User: Let's go through one computed minibinder, edit by edit. The target is PTS Lac IIA from Bombilactobacillus mellis, part of a bacterial lactose-uptake system.
Target: MEETQLMQIIAQSGTAQSLCQEALNCFQQQQLETGLNKVHQAQTCLKAAQKVHGELLQEFAQENSTETNLLLIHAEDHLTAAETIYALMDNFKVIYQQLEGKK
Starting binder: SIKLEFLAEVERIHDEANQRVMREGAEAARDIEDAMVRDMDELYEERKDEADEEAERFFELMFDVFEEAFEERIELEEAQ

Predicted structure:
Amino acid sequence: MEETQLMQIIAQSGTAQSLCQEALNCFQQQQLETGLNKVHQAQTCLKAAQKVHGELLQEFAQENSTETNLLLIHAEDHLTAAETIYALMDNFKVIYQQLEGKK
Amino acid sequence: SIKLEFLAEVERIHDEANQRVMREGAEAARDIEDAMVRDMDELYEERKDEADEEAERFFELMFDVFEEAFEERIELEEAQ
């Protein structure tokens, strides 16, 4: 059901974003291993959302309702935000490793 | 629409639960999940008289999906 898939994208993307933010907090506290574990968990959630999104797009009918189209846009906004922060996690790791080295 | 209003409220509850795990730690996650479920139940009880049958089904769907996503997060943390 398209609504189920759309809700799954939103929920998994939100979880992935939260885990990325938690990883950054860990990096700031010099807990690099814990932070990297949270990045891995975020990747798992992100991959689940991406899989559902891909399946949805294969099934998506051009004549969906206005409300369904708005929900799709909203879900894709969440997915994009999660993908964006996740893509930067390696850069943040390196930055905080360099800061730790200066101590 | 009422479906989008329900979604916004459920997202807020889910985000609050995630923020609490970040602040309180993973060992509190099961208690936080219970609180999240209670908050969603309260939202449902407050809004059910406004909802037709389709909106009620949509809310139940949101409830199931967001609870499952939070549980999966907990399971990932416990598997470490």
């Amino acid at each position: 059901m398209e609504e189920t898939q759309l809700m799954q994208i939103i929920a998994q993307s939100g979880t992935a974003q939260s885990l990325c933010q938690e990883a950054l907090n860990c990096f700031q506290q010099q807990q690099l291993e814990t932070g990297l574990n949270k990045v891995h968990q975020a990747q798992t959630c992100l991959k689940a959302a991406q899989k559902v999104h891909g399946e949805l797009l294969q099934e998506f009918a051009q004549e969906n309702s206005t409300e369904t189209n708005l929900l799709l846009i909203h879900a894709e906004d969440h997915l994009t935000a999660a993908e964006t922060i996740y893509a930067l996690m390696d850069n943040f790791k390196v930055i905080y490793q360099q800061l730790e080295g200066k101590k | 629409s009422i479906k989008l209003e329900f979604l916004a409220e459920v997202e807020r509850i889910h985000d609050e639960a995630n923020q609490r795990v970040m602040r309180e730690g993973a060992e509190a996650a099961r208690d936080i999940e219970d609180a999240m479920v209670r908050d969603m139940d309260e939202l449902y009880e407050e809004r059910k008289d406004e909802a037709d049958e389709e909106a009620e089904r949509f809310f139940e769907l949101m409830f199931d999906v967001f609870e499952e996503a939070f549980e999966e997060r907990i399971e990932l943390e416990e598997a470490q």
How does the starting design sit?

Reply: A caution first: the structures and effects discussed here are all computed by a structural model, plausible but untested. The 80-residue binder lays its helices 1 and 3 against the target's helices. Along helix 3, F58, L61, M62 and V65 gather around the target's M7, and F66 packs on I10 and A11. Further along, R73 forms a salt bridge with the target's E22, and E77 forms one with its K38. On helix 1, K3 pairs with the target's E3, E11 hydrogen-bonds to H74 and H78, and M22 packs on Q21 and E22.

User: The first mutant is E77→D/Q80→M. What happens at that end?

Reply: E77 has its salt bridge with the target's K38 but also sits near E22, a like charge. Q80 hydrogen-bonds to N37 and packs on it. The double replacement is predicted to be neutral, so the starting design stays the best so far. D77 keeps the K38 salt bridge, and M80 packs on N37 and Q41. Keeping the negative charge at 77 probably matters more than its exact reach.

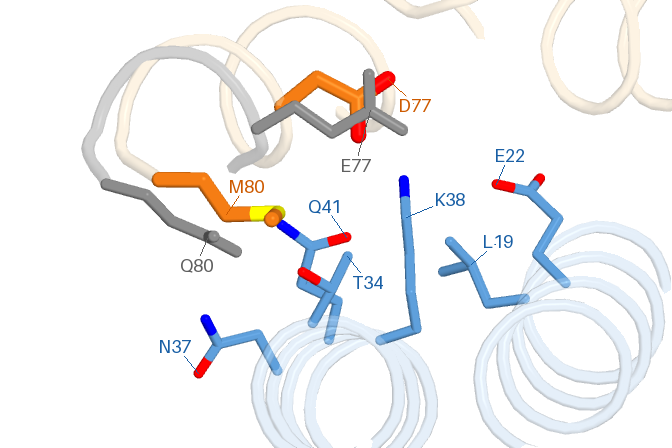
E77→D/Q80→M near the target's E22, N37, K38 and Q41, with old side chains gray, new ones orange and target residues blue. Only one of the repeated predictions is pictured each time, with dashes for its possible hydrogen bonds; some don't hold up in repeat predictions, and the text doesn't count them.

User: From the same design, take E11→Y/M22→V/V65→W.

Reply: E11 packs on the target's I10 and H74 and hydrogen-bonds to H74 and H78; M22 packs on Q21 and E22; V65 packs on M7 and Q8. With all three replaced, the modelled interface deteriorates sharply. The model no longer commits to one way of docking, so new contacts can't be read. Tyrosine lacks glutamate's negative charge, which may cost something beside the histidines, but the three effects can't be separated.

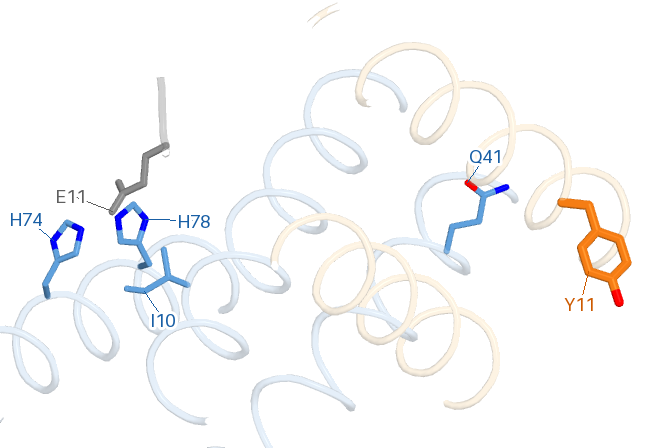
E11→Y laid onto the earlier design's pose, near the target's I10, H74 and H78.

User: Next is a single replacement, R73→D.

Reply: R73 packs on the target's T15 and L19 and pairs with E22, though K38, a like charge, is close. Predicted affinity falls a long way, and the docking becomes uncertain. Here the blame falls on one residue: aspartate reverses the charge, so it would likely repel E22 where arginine attracted it.

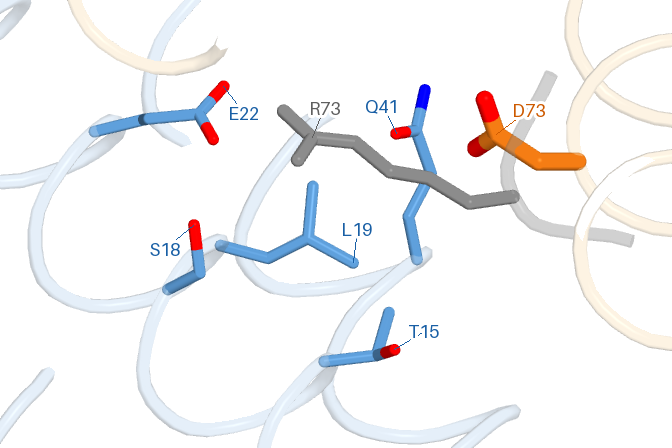
R73→D laid onto the earlier design's pose, near the target's T15, L19 and E22.

User: The best design so far is still the starting one. What about Q19→F/E72→K/L76→V?

Reply: Q19 has no steady contact with the target, E72 hydrogen-bonds to Q12, and L76 packs on Q41 and T44. This mutant is predicted to be strongly deleterious. F19 still finds no partner, K72 only grazes Q12, and V76 keeps Q41 but loses T44. Elsewhere, H14 loses its packing on A11 and M22 its packing on Q21. Valine's shorter side chain probably explains the lost T44 contact, but not necessarily the whole drop.

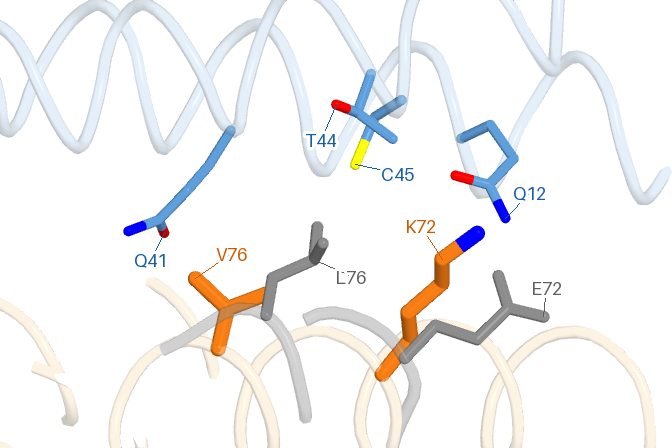
L76→V and E72→K near the target's Q12, Q41 and T44.

User: Now F58→L/E77→R.

Reply: F58 packs on the target's E3, M7 and L71, while E77 holds K38. Predicted affinity is much lower, with no docking the model trusts. Arginine at 77 would put a positive charge beside K38, a likely source of repulsion, yet the loss of the F58 ring may contribute too.

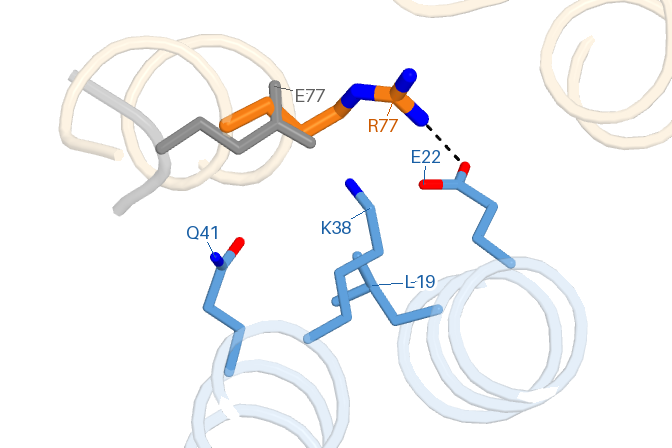
E77→R near the target's E22, K38 and Q41.

User: And R57→S/V65→S, again from the starting design?

Reply: R57 packs on the target's M1, and V65 on M7 and Q8. The modelled interface gets much worse. S57 makes no lasting contact, and S65 touches M7 but no longer Q8. Serine is small and polar, so it likely gives these neighbours too little to pack against. Which position costs more is unknown.

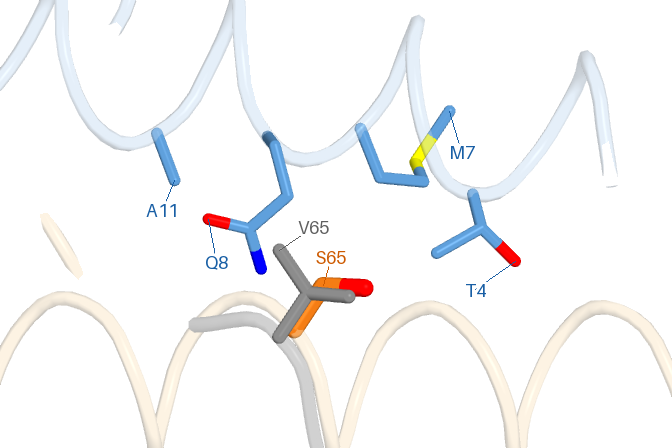
V65→S near the target's M7 and Q8.

User: Next comes L7→P/F58→Y.

Reply: L7 lightly brushes the target's M7, I10, L71 and H74, and F58 packs on E3, M7 and L71. The pair is predicted to be highly deleterious, and its pose is too uncertain to read contacts from. Proline fits poorly within a helix, so P7 may disturb helix 1, though the added hydroxyl of Y58 can't be cleared.

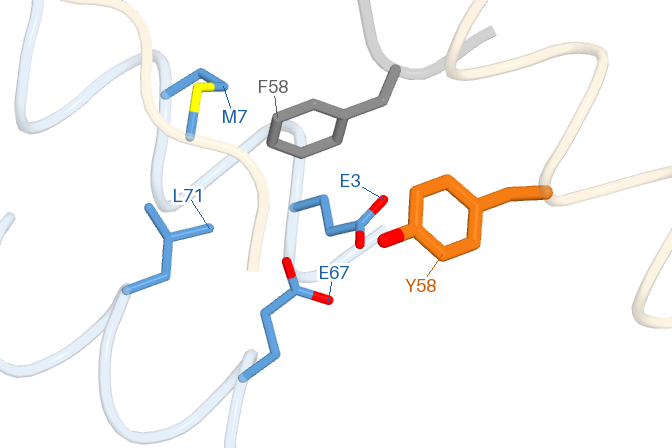
F58→Y laid onto the earlier design's pose, near the target's E3, M7 and L71.

User: Does L61→M/E77→L fare differently?

Reply: L61 packs on the target's E3, T4 and M7, and E77 pairs with K38. Predicted affinity again drops steeply, and the binding pose is lost. Leucine at 77 can't form a salt bridge with K38, which is a plausible part of the cost. The share due to M61 is unclear.

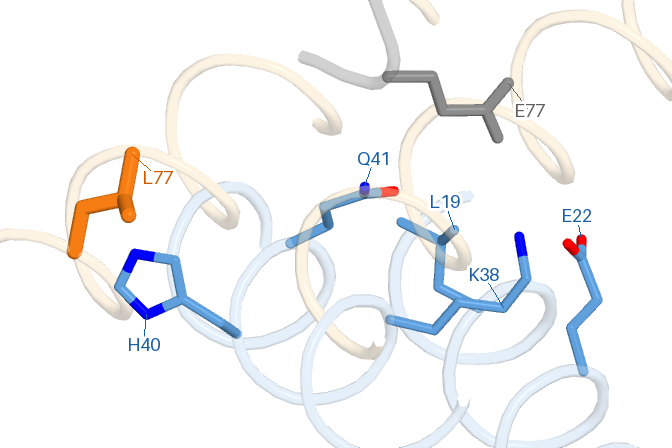
E77→L laid onto the earlier design's pose, near the target's E22, K38 and Q41.

User: Then M22→F/L76→P.

Reply: M22 packs on the target's Q21 and E22, L76 on Q41 and T44. The modelled interface deteriorates badly, leaving no dependable contacts to compare. Proline inside helix 3 is the likelier culprit, but F22 was never tried alone.

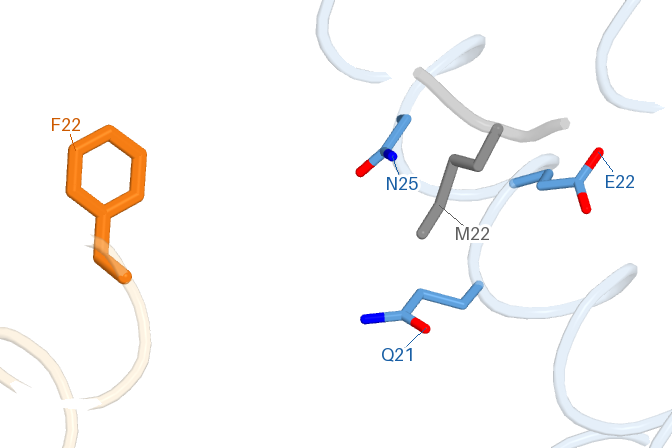
M22→F laid onto the earlier design's pose, near the target's Q21 and E22.

User: The starting design still stands, so try L4→F/Q19→R on it.

Reply: L4 lightly touches the target's E67 and L71; Q19 has no steady contact. This mutant is predicted to be beneficial and becomes the best design so far. F4 packs on L70 and L71, while R19 only skims S18. E11 also gains packing on H78, and R57 gains a salt bridge with E3. The larger aromatic ring may cover the leucines better, but the two replacements can't be credited separately.

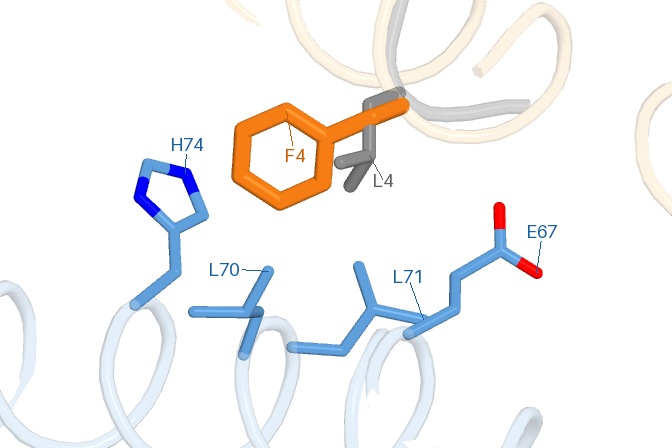
L4→F near the target's E67, L70 and L71.

User: With F4 and R19 in place, what does H14→F do?

Reply: H14 packs on the target's A11. Predicted affinity rises, and F14 is carried forward. It still packs on A11, while E11 loses its packing on H78. The contact list hardly explains the gain; a more hydrophobic ring against alanine is a reasonable guess. As a lone replacement, it does earn the credit.

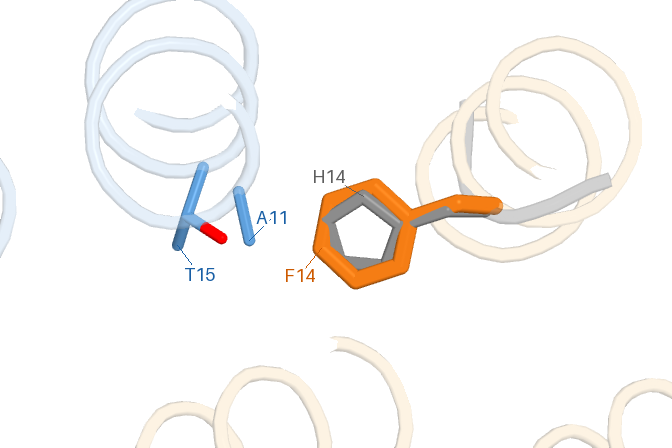
H14→F near the target's A11 and T15.

User: On that design, consider N18→Q/M22→R/M62→L.

Reply: N18 packs on the target's S18, M22 on Q21 and E22, and M62 on M7. The modelled interface improves, so all three replacements are kept. Q18 adds a hydrogen bond to T15, R22 adds hydrogen bonds to S18 and Q21, and L62 still packs on M7. L61 loses its contacts with E3 and T4. The longer polar side chains probably suit this polar stretch, but the credit is shared.

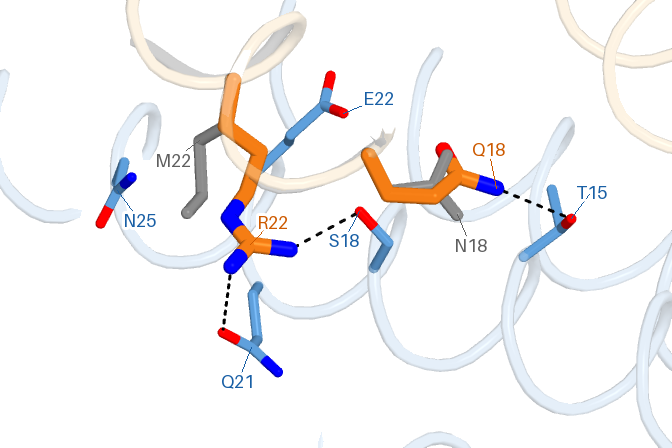
M22→R and N18→Q near the target's T15, S18, Q21 and E22.

User: Now F4→L alone, which puts the original residue back.

Reply: F4 packs on the target's E67, L70 and L71. The reversal is predicted to be neutral, and the best design so far keeps F4. L4 still packs on E67 and L71 but not L70, and S1 gains a hydrogen bond to E67. Either hydrophobic side chain seems to serve here.

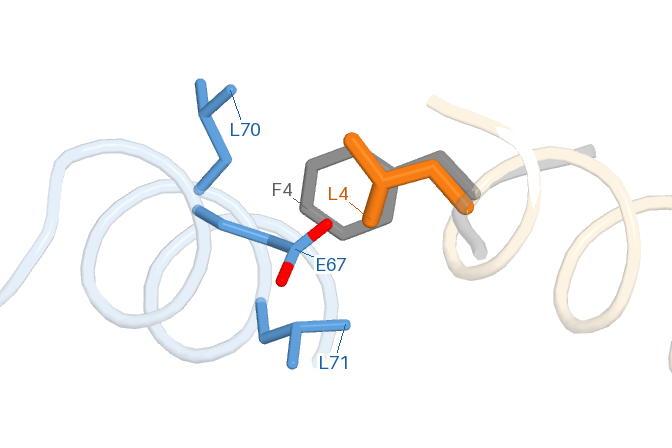
F4→L near the target's E67, L70 and L71.

User: What if R22→M joins it, as F4→L/R22→M?

Reply: F4 has the contacts just described. R22 hydrogen-bonds to the target's S18 and Q21 and packs on Q21 and E22. Predicted affinity falls heavily, and no clear docking remains. Since F4→L alone changes little, suspicion falls on losing R22, whose charge and hydrogen bonds methionine can't replace.

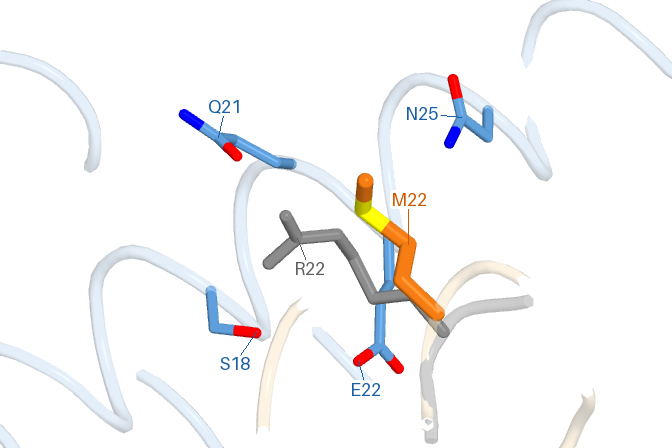
R22→M near the target's S18, Q21 and E22.

User: E11→M/Q18→T/R22→L changes three helix 1 positions in the best design so far. How does it do?

Reply: E11 packs on the target's I10 and H74 and hydrogen-bonds to H74 and H78. Q18 hydrogen-bonds to T15, and R22 to S18 and Q21. The mutant is predicted to be severely deleterious, with an unreliable pose. M11 and L22 carry no charge and can't hydrogen-bond as the old side chains did, a likely loss on this polar side, though no single position can be blamed.

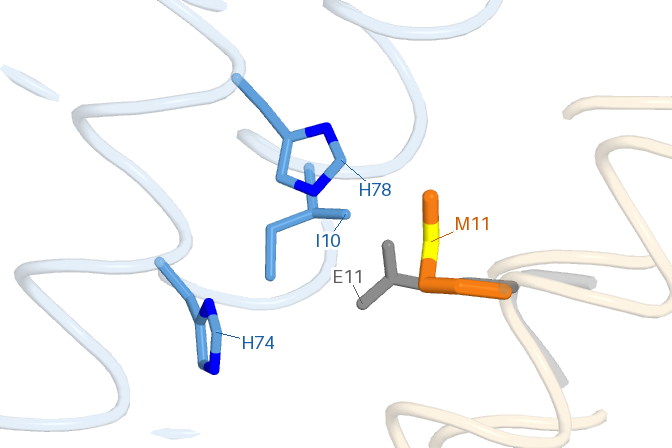
E11→M near the target's I10, H74 and H78.

User: Next, F14→M/E54→N/F58→Y.

Reply: F14 packs on the target's A11, E54 sits near the like-charged E3, and F58 packs on E3 and M7. The modelled interface is far worse, and its contacts can't be resolved. Removing E54's charge should, if anything, ease repulsion, so the trouble more likely lies with one or both lost phenylalanines.

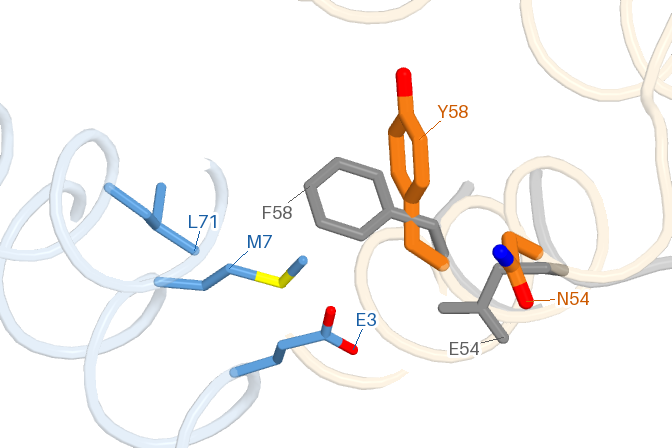
F58→Y and E54→N laid onto the earlier design's pose, near the target's E3, M7 and L71.

User: And F4→P/R57→Y/L76→D?

Reply: F4 packs on the target's E67, L70 and L71; R57 packs on M1 and pairs with E3; L76 packs on Q41. Predicted affinity is far lower, with no settled docking. Tyrosine can't keep R57's salt bridge with E3, one probable cost among three changes.

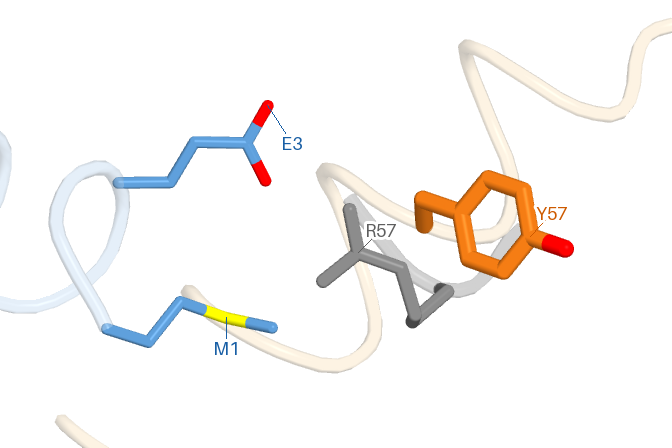
R57→Y laid onto the earlier design's pose, near the target's M1 and E3.

User: Does R22→T/F58→H keep enough of the interface?

Reply: R22 hydrogen-bonds to the target's S18 and Q21, and F58 packs on E3 and M7. The pair is predicted to be strongly deleterious, even though contacts remain. T22 now reaches only E22, by a hydrogen bond and packing. H58 hydrogen-bonds to E3 and packs on M7. L61 regains E3, but K3 loses its salt bridge there. Threonine is probably too short to replace arginine, though H58 may share the blame.

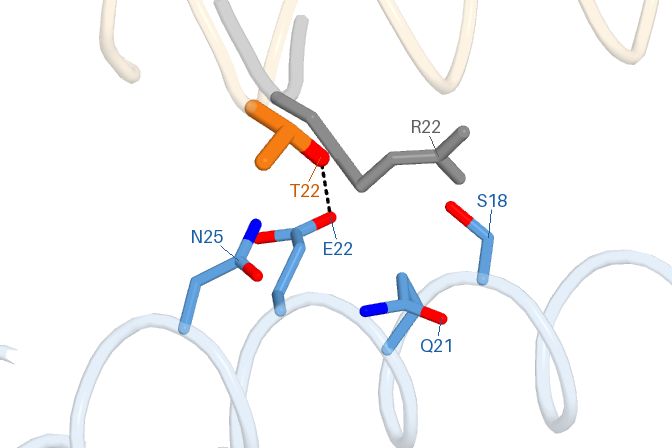
R22→T near the target's S18, Q21 and E22.

User: One more on the same design: Q18→E/L61→F.

Reply: Q18 hydrogen-bonds to the target's T15 and packs on S18; L61 packs on M7. The modelled interface collapses, and the new contacts are unreadable. Glutamate brings a negative charge to a region containing the target's E22, which may hurt, but the bulkier F61 could matter as much.

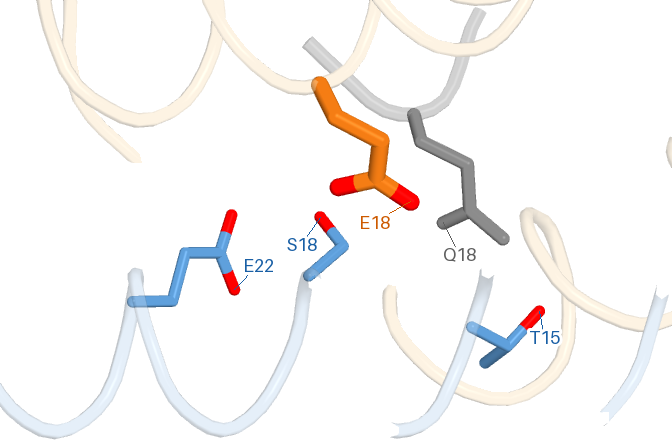
Q18→E near the target's T15, S18 and E22.

User: So which design ends up best?

Reply: It is the one carrying L4→F/Q19→R, H14→F and N18→Q/M22→R/M62→L. Its predicted affinity is much higher than the starting design's.
Final binder: SIKFEFLAEVERIFDEAQRRVRREGAEAARDIEDAMVRDMDELYEERKDEADEEAERFFELLFDVFEEAFEERIELEEAQ

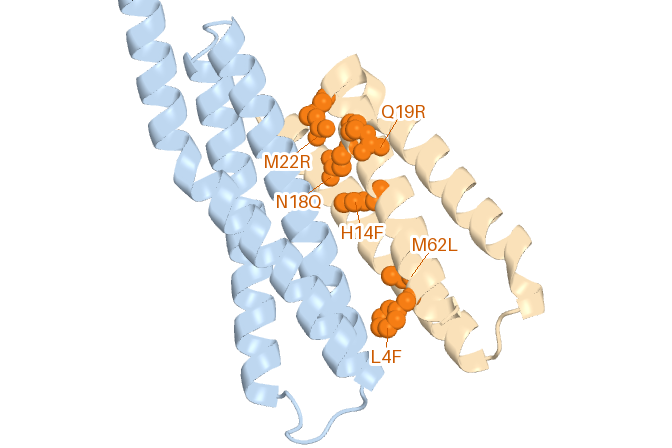
The whole final complex, with the target pale blue, the binder pale orange and the side chains that differ from the start shown as orange spheres.

User: What does this target want from a binder?

Reply: The predictions favor a hydrophobic core flanked by matched charges. Around the target's M7, keep F58, L61, L62 and V65. Leucine, tyrosine and histidine at 58 all came with large losses, though always alongside other changes. Position 4 accepts phenylalanine or leucine against L70 and L71, and phenylalanine at 14 is favored over histidine beside A11.

Charge matters most clearly at 73, where arginine faces E22 and aspartate alone is very costly. At 77, keep a negative charge for K38: aspartate is tolerated, while arginine and leucine appeared only in failing pairs. Arginine at 57 suits E3. On helix 1, glutamate at 11 suits the two histidines, glutamine at 18 suits T15, and arginine at 22 suits S18, Q21 and E22. Methionine at 22 served the starting design, but going back to it later looks costly.

Avoid reversing these charges, and be wary of proline within either helix and of shortening or charging L76. Those last warnings rest on combined changes, so they are weaker than the one about R73.